Mutating a nanobody against ribosomal protein uS17

Target, small ribosomal subunit protein uS17 from Planctomycetota: MSHLSEINVPEKAPRRIGIVESDARDMTRKVVINYSVKHPKYGKYIRRRTVLQVHDAKNESHNGDRVEVAECRPISKTKSWVLTRVVEKAVGSE

Starting nanobody (VHH): QVQLVESGGGLVQAEGSLRLSCLVSGDISYYNYLGWYRQAPGKQREFVARISVYGSTYYADSVRGRFTISKDNSKKTLYLQMGSLQPEDTAVYYCRLIGSESYWGQGTQVTVSS

This is the structural model for those sequences.
């Protein structure tokens, strides 16, 4: 089992809201963030999609959940985010 | 500022069918999920169905096999085909866009008479 069951998150660590799109891996979640940025030259909004690998030490988030994640020191090569809370569970009947 | 407009609700007899539509003013392909929820009088809002951006669907147990969610990205429209309707399906039905931000429609009334 992972020795990273608890991770200290600095108060000022960047935090994001996203949707869990995969919970197949133990203690790891694929979280997707959709957002818009203003084009620096033309002012038009451009839509972006970011995929994060998120550490969920307690396996408390599941596919479809809206979650808050925070940036942390890298846990592995591709995992530098940690689940801080489940904002909203995907369904009440699951 | 995304607007969601539901339509297709109404009064229907038990065992009847309805098709709900939800027209979205923005691009629906950027949201992780689109979904339908319902709220019966005196009850909390409950999940009915959702569809991912890639077309994967999921249903509440109470509607599985009777309802079908679908979408048309080019028409910016989410659908709910409701079959074998029963009086307990009576509710206000809401469409929802689900992502980093979440948006709700104003709802459409579905009433199933016995």
């Amino acid at each position: 089992m992972s020795h990273l069951s608890e991770i200290n998150v600095p108060e000022k660590a960047p935090r994001r809201i996203g949707i869990v799109e995969s919970d197949a891996r133990d203690m790891t979640r694929k979280v997707v963030i959709n957002y818009s940025v203003k084009h620096p030259k033309y002012g038009k909004y451009i839509r972006r999609r970011t995929v994060l690998q998120v550490h969920d030490a307690k396996n408390e988030s599941h596919n479809g959940d809206r979650v808050e994640v925070a940036e942390c020191r890298p846990i592995s090569k591709t995992k530098s985010w940690v689940l801080t809370r489940v904002v909203e569970k995907a369904v009440g009947s699951e | 500022q995304v607007q969601l407009v539901e339509s297709g609700g109404g009064l229907v007899q038990a065992e009847g069918s309805l098709r709900l539509s939800c027209l979205v003013s923005g691009d629906i392909s950027y949201y992780n999920y689109l979904g339908w929820y319902r709220q019966a009088p005196g009850k909390q809002r409950e999940f009915v169905a959702r569809i991912s951006v890639y077309g994967s669907t999921y249903y509440a147990d109470s509607v599985r096999g009777r309802f079908t969610i679908s979408k048309d990205n080019s028409k910016k429209t989410l659908y709910l085909q409701m079959g074998s309707l029963q009086p307990e399906d009576t509710a206000v039905y809401y469409c929802r866009l689900i992502g980093s931000e979440s948006y709700w429609g104003q709802g459409t009334q579905v009433t199933v008479s016995s």

The site lay across the target's β-strands and its C-terminal tail. It combined hydrophobic side chains (Ile17, Ile19, Val91) with polar Asn34, basic residues (Arg47, Arg49, Arg66) and acidic ones (Glu21, Glu88, Glu94). Numbering is sequential along each chain and follows no antibody scheme.

All complexes were modeled, so every contact and binding outcome here is a prediction rather than a measurement. Each mutant was made from, and compared with, the parent sequence, meaning the best design up to that point. Mutations were always in the binder.

1. Gly99Leu added a side chain to a CDR3 glycine whose backbone hydrogen-bonded to target Arg66. Introducing it lowered the binder's predicted affinity, and it was dropped. The mutant could not be placed reliably on the target. Glycine fits tight spaces and unusual backbone angles, and leucine may have failed on either count.

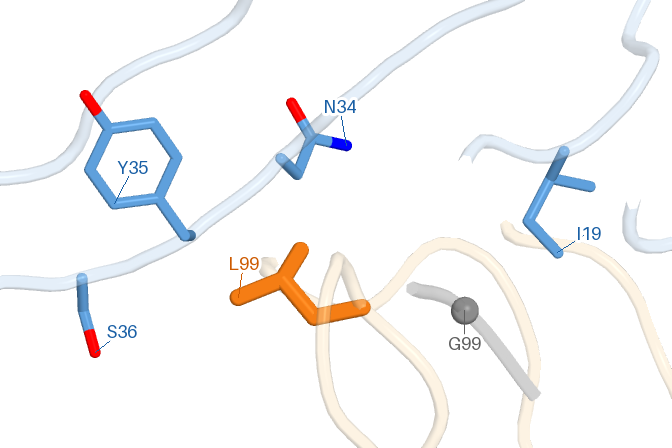
Gly99Leu with target Ile19, Asn34, Tyr35 and Ser36, showing the old residue in gray, the new one in orange and the target in blue. These views use one predicted model apiece and draw its polar contacts as dashes; only those that persist from model to model count as bonds in the text.

2. Tyr54Leu in CDR2 replaced a tyrosine hydrogen-bonded to target Arg49, and Ile98Tyr in CDR3 enlarged a residue resting against target Arg66. Under this pair, predicted binding was worse, and the parent sequence stayed. No dependable binding geometry emerged. Leucine cannot make the tyrosine's hydrogen bond, and a ring at 98 may have crowded the interface, but the effects could not be separated.

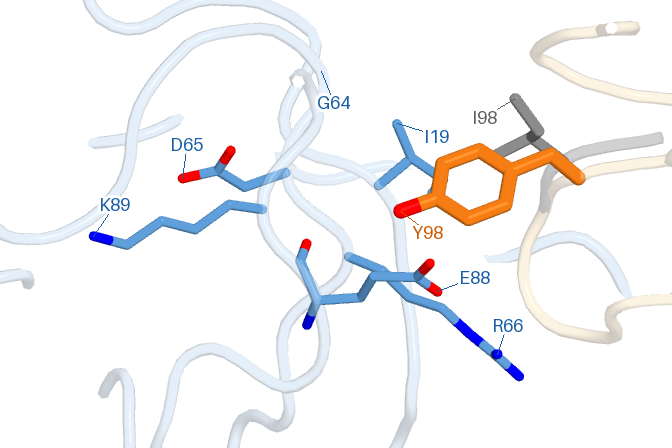
Ile98Tyr with target Ile19, Gly64, Arg66 and Glu88.

3. Glu101Asp shortened a CDR3 side chain that only grazed target Arg66. With this mutation, the complex was predicted to form about as readily, and Glu101 was retained. The aspartate made the same marginal contact, so keeping the charge at a peripheral position probably changed little.

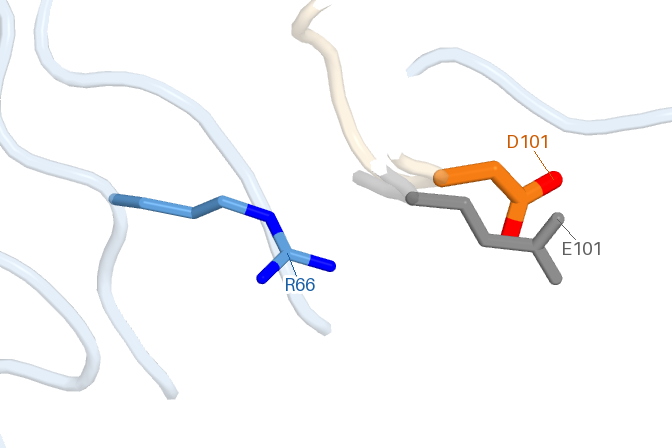
Glu101Asp beside target Arg66.

4. This mutant combined Tyr33His, Tyr54Trp, Glu101Gln and Ser102Asp. Tyr33 in CDR1 had lain against target Ile19 and Gly64, Tyr54 had bonded to target Arg49, and the two CDR3 residues had brushed target Arg66. Introducing the set lowered the computed affinity, and none of it was kept. The modeled placement was uncertain. A smaller, more polar histidine may have covered Ile19 poorly, though any of the four could have contributed.

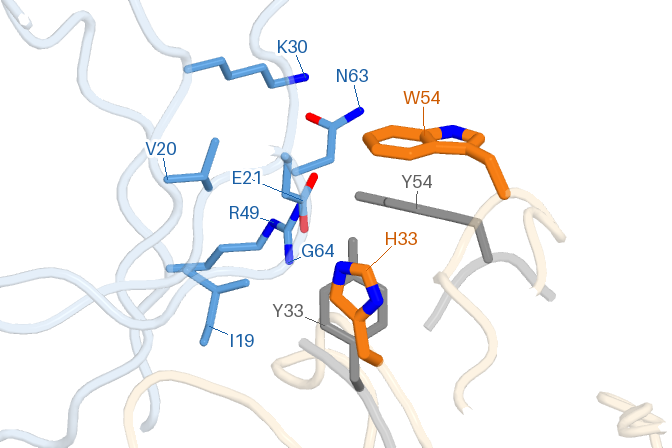
Tyr33His and Tyr54Trp with target Ile19, Glu21, Arg49 and Gly64.

5. Tyr54Asp and Ile98Leu changed the residues that met target Arg49 and Arg66, respectively. Under these mutations, modeled binding was worse, so the parent sequence stood. An acid near Arg49 looks attractive, but there was no trustworthy complex to show a salt bridge. Aspartate may have been too short, or leucine may have fitted this version of CDR3 poorly.

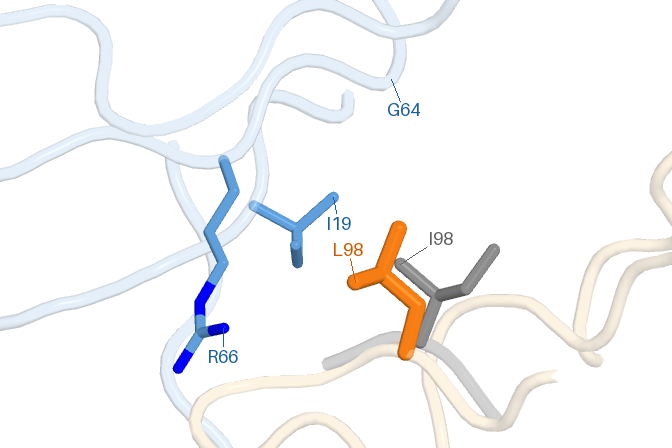
Ile98Leu with target Ile19, Gly64 and Arg66.

6. Arg96Asn removed a CDR3 arginine that formed a salt bridge with target Glu88 but also sat near the positive charge of target Arg66. The complex was expected to form less readily, and Arg96 stayed. The mutant had no well-defined position on the target. Losing the salt bridge probably cost more than was gained by relieving the repulsion.

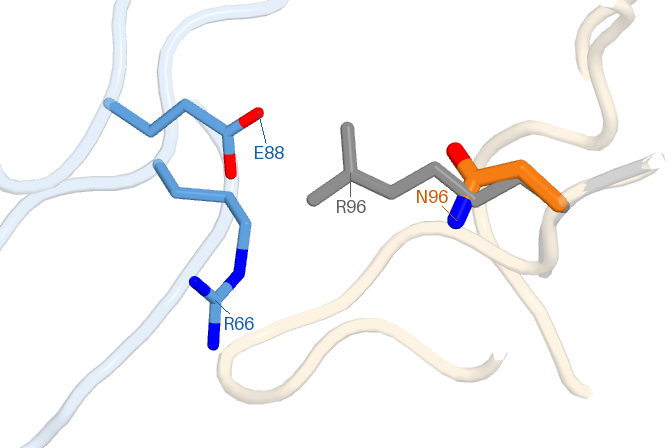
Arg96Asn overlaid on the parent's pose, with target Arg66 and Glu88.

7. Tyr30Asp and Tyr33Val in CDR1 came with Ser100Tyr and Glu101Gln in CDR3. Tyr30 had leaned on target Arg47 and bonded through its backbone to target Asn34, while Tyr33 had covered target Ile19 and Gly64. Ser100 had hydrogen-bonded to the target backbone at Ile17 and Asn34, and through its own backbone to target Arg66, which Glu101 skimmed. Introducing all four lowered predicted affinity, and they were discarded. With no reliable arrangement to inspect, one plausible cause was that tyrosine could not fit where serine had approached the target backbone.

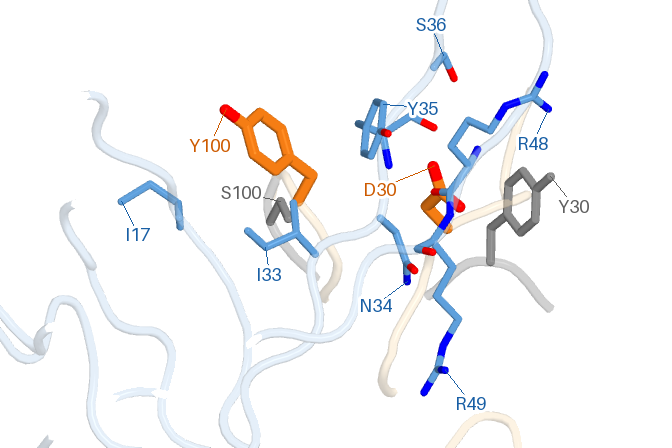
Tyr30Asp and Ser100Tyr overlaid on the parent's pose, with target Ile17, Asn34, Tyr35 and Arg49.

8. Ser102Thr added a methyl group to a CDR3 residue at the fringe of target Arg66. Under this mutation, predicted binding was better, and the mutant became the parent sequence. Thr102 itself still hardly reached Arg66, so its own contacts did not explain the gain. Elsewhere, binder Tyr30 gained packing against target Arg48, a hydrogen bond to that residue's backbone, and another from its own backbone to target Arg49. The β-branched threonine may have acted indirectly by adjusting how the loops sat.

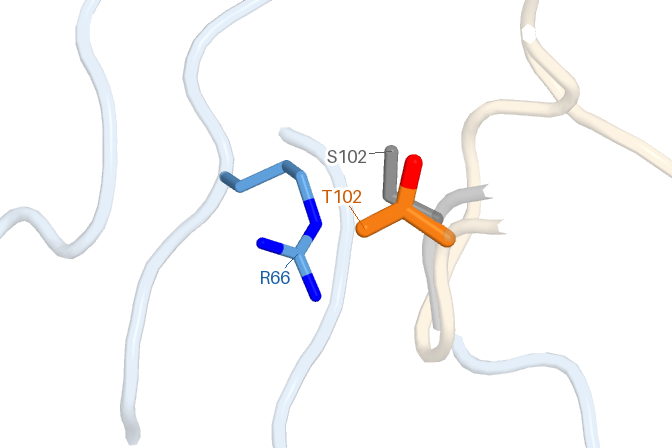
Ser102Thr beside target Arg66.

9. Ser29Lys and Tyr30Gly in CDR1 were combined with Ile98Leu and Ser100Thr in CDR3. Ser29 had scarcely met target Arg49, whereas Tyr30 had engaged target Asn34, Tyr35 and Arg47 through Arg49. Ile98 had rested on target Arg66, and Ser100 had bonded to target Ile17, Asn34 and Arg66. With these mutations, the complex was predicted to form more readily, and all four were carried forward. The binder shifted, and although Gly30 made little contact, its neighbors gained hydrogen bonds: the Lys29 backbone to target Ser36, the Tyr31 backbone to target Asn34, and Asn32 to the backbone of target Val32. Leu98 now lay against target Ile19. Thr100 kept the bonds to the Ile17 backbone and Arg66 and added packing on Ile17, while framework Tyr37 took over from Phe47 against target Val91. Removing the bulky tyrosine may have let CDR1 settle along the strand as CDR3 covered both isoleucines, but no single mutation could be credited.

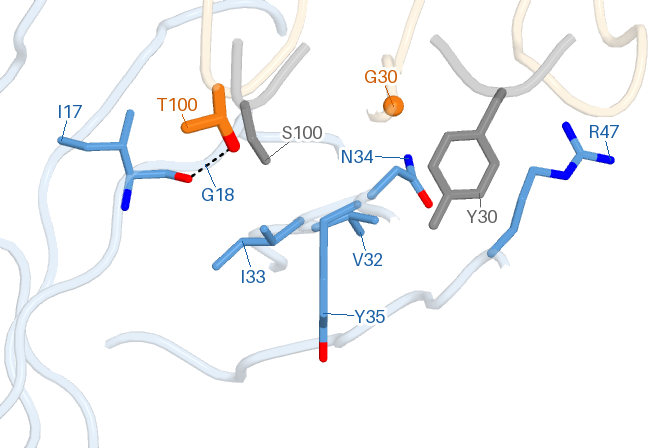
Ser100Thr and Tyr30Gly with target Ile17, Val32, Asn34, Tyr35 and Arg47.

10. Arg96Tyr replaced the arginine, which now bridged to target Glu88 and Glu94. Introducing it sharply lowered predicted affinity, and it was rejected. No convincing docked arrangement remained. Tyrosine is large but neutral, which suggested that bulk could not substitute for positive charge here.

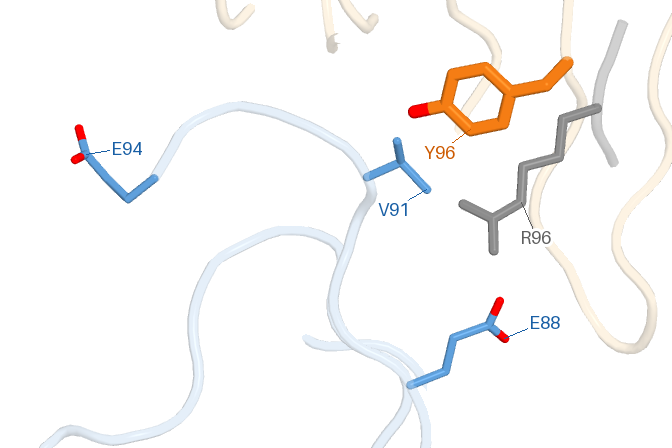
Arg96Tyr with target Glu88, Val91 and Glu94.

11. Tyr54Met changed a ring now lying against target Arg49, and Thr100Asn changed the residue contacting target Ile17 and Arg66. Under the pair, computed binding was far worse, and neither was kept. Met54 found no steady partner. Asn100 retained the packing on Ile17 and the backbone bond to Arg66, but lost the hydrogen bond to the Ile17 backbone. A short hydroxyl side chain probably suited that bond better, although the lost Arg49 contact may also have mattered.

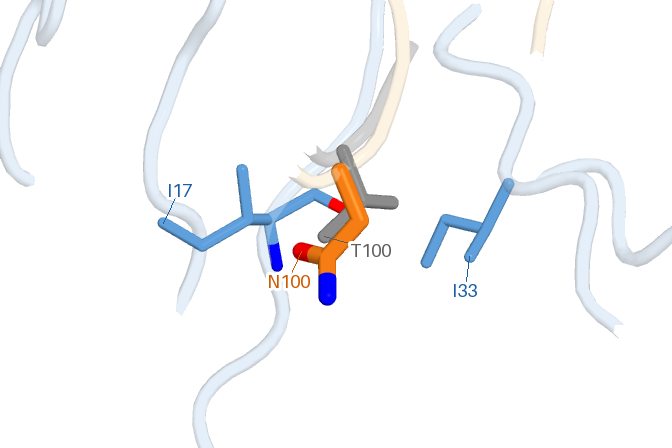
Thr100Asn with target Ile17 and Ile33.

12. Arg50Met neutralized a CDR2 residue that formed a salt bridge with target Glu94. The complex was predicted to form far less readily, so Arg50 remained. The mutant's placement was unresolved. Methionine keeps much of arginine's length, pointing to the charged tip as the part that mattered.

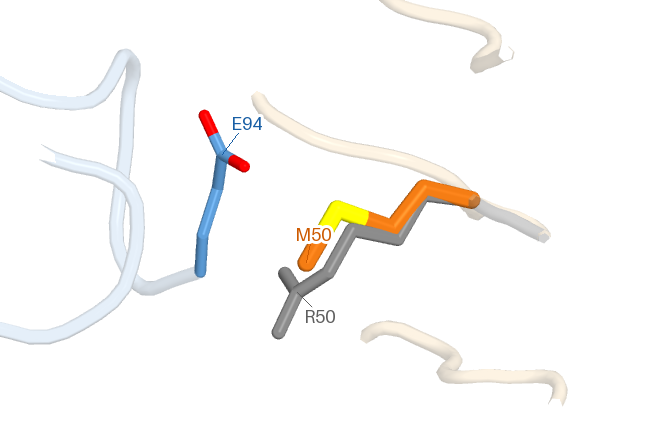
Arg50Met overlaid on the parent's pose, with target Glu94.

13. This mutant carried Tyr31Phe, Tyr33Lys, Gly99Thr and Thr100Ser. In CDR1, the Tyr31 backbone had bonded to target Asn34, and Tyr33 had covered target Ile19 and Glu21. In CDR3, Gly99 had lightly touched target Ile19 and Arg66, and Thr100 had held target Ile17 and Arg66. Introducing the four greatly lowered modeled affinity, leaving the parent sequence unchanged. No clear binding mode emerged. Lost hydrophobic contact at 33 or 100 was a possible cause, as was a side chain at 99, which would echo Gly99Leu.

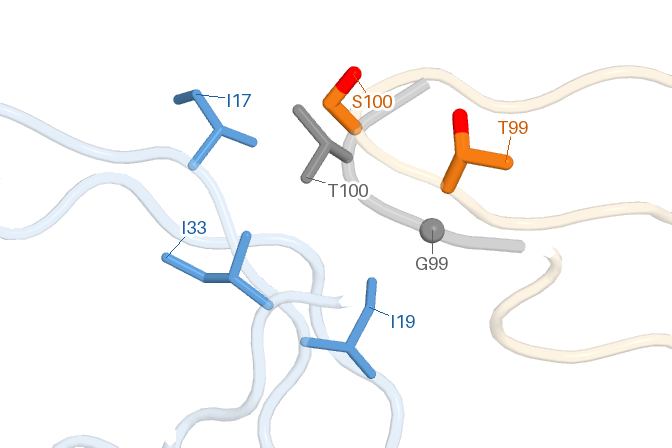
Thr100Ser and Gly99Thr with target Ile17, Ile19 and Ile33.

14. Val53Leu and Tyr54Glu altered neighbors in CDR2. Val53 had only just reached target Asn34 and Arg47, and Tyr54 had rested on target Arg49. Under these mutations, predicted binding was better, and both entered the parent sequence. Leu53 packed against Asn34, and Glu54 formed a salt bridge with Arg49. Extra reach may explain both contacts, as leucine is longer than valine and glutamate is longer than the aspartate tried earlier. That aspartate had a different background and companion mutation, however, and neither new residue was tested alone.

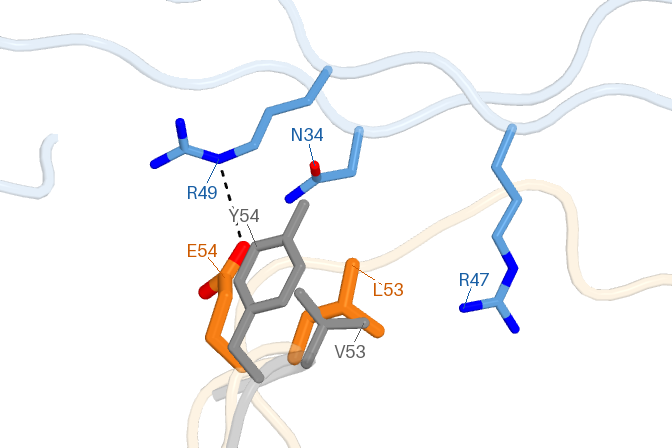
Val53Leu and Tyr54Glu with target Asn34, Arg47 and Arg49.

15. Gly30Lys put a long, positive side chain on a CDR1 residue that had faint contact with target Asn34 and Tyr35. The complex was expected to form far less readily, and glycine stayed. Lys30 merely brushed target Asn34, Ser36 and Arg47. The binder shifted, its Lys29 lost the backbone bonds to Ser36, and its Arg96 again came near target Arg66. Lysine's bulk, or repulsion from Arg47, may have pushed CDR1 off the strand.

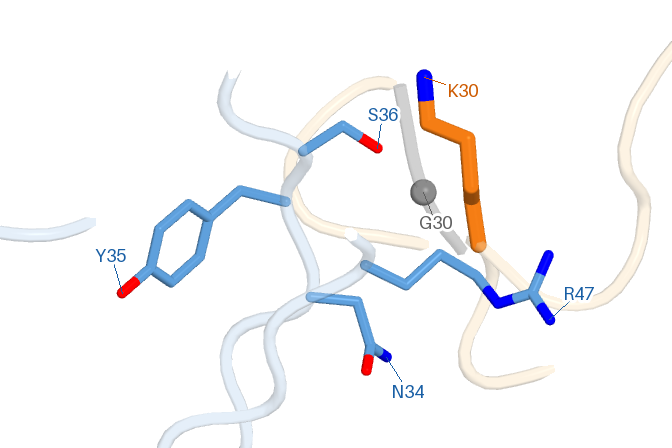
Gly30Lys with target Asn34, Tyr35, Ser36 and Arg47.

16. Arg96Ile exchanged the salt-bridge partner of target Glu88 for a hydrophobic residue. Introducing it lowered predicted affinity by a wide margin, and it was not kept. The binder could not be positioned with confidence. As with asparagine and tyrosine, the likely cause was the missing positive charge.

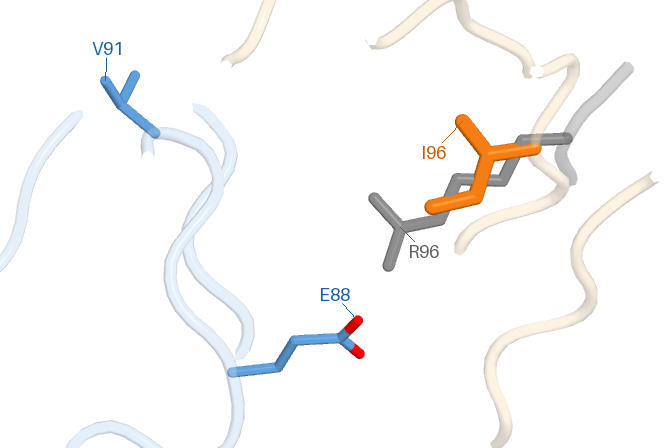
Arg96Ile with target Glu88 and Val91.

The best design overall was mutant 14, which carried Ser29Lys, Tyr30Gly, Val53Leu, Tyr54Glu, Ile98Leu, Ser100Thr and Ser102Thr. It had a confidently modeled interface and was predicted to bind far better than the starting nanobody.

Final sequence: QVQLVESGGGLVQAEGSLRLSCLVSGDIKGYNYLGWYRQAPGKQREFVARISLEGSTYYADSVRGRFTISKDNSKKTLYLQMGSLQPEDTAVYYCRLLGTETYWGQGTQVTVSS

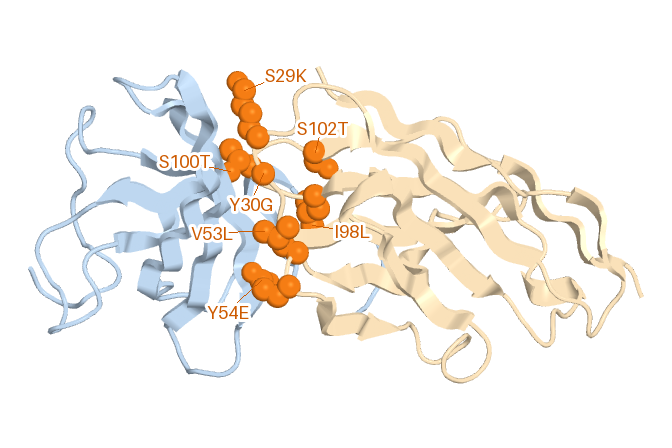
The whole final complex, with the target in pale blue, the binder in pale orange and side chains that differ from the start as orange spheres.

For this target, the predictions favored matched charges around a small hydrophobic patch. The clearest evidence was for binder Arg50 and Arg96 facing target Glu94 and Glu88. Glutamate at 54, opposite target Arg49, was favored together with leucine at 53 against target Asn34. In the best model, binder Tyr33 and Leu98 covered target Ile19, and Thr100 offered target Ile17 both a hydroxyl and a packing surface. Framework Tyr37, Arg45 and Trp104 lay against target Val91.

The predictions also favored a CDR1 close enough to the strands for binder residues 29, 31 and 32 to hydrogen-bond with target Ser36, Asn34, Val32 and Glu21, an arrangement seen with glycine at 30. Threonine was preferred to serine at 102, apparently indirectly, while either acid served at 101. They argued against neutralizing Arg50 or Arg96, placing lysine at 30 or adding a side chain at 99. Less certainly, because those mutations came in groups, they also disfavored replacing Tyr33 or going larger than threonine at 100.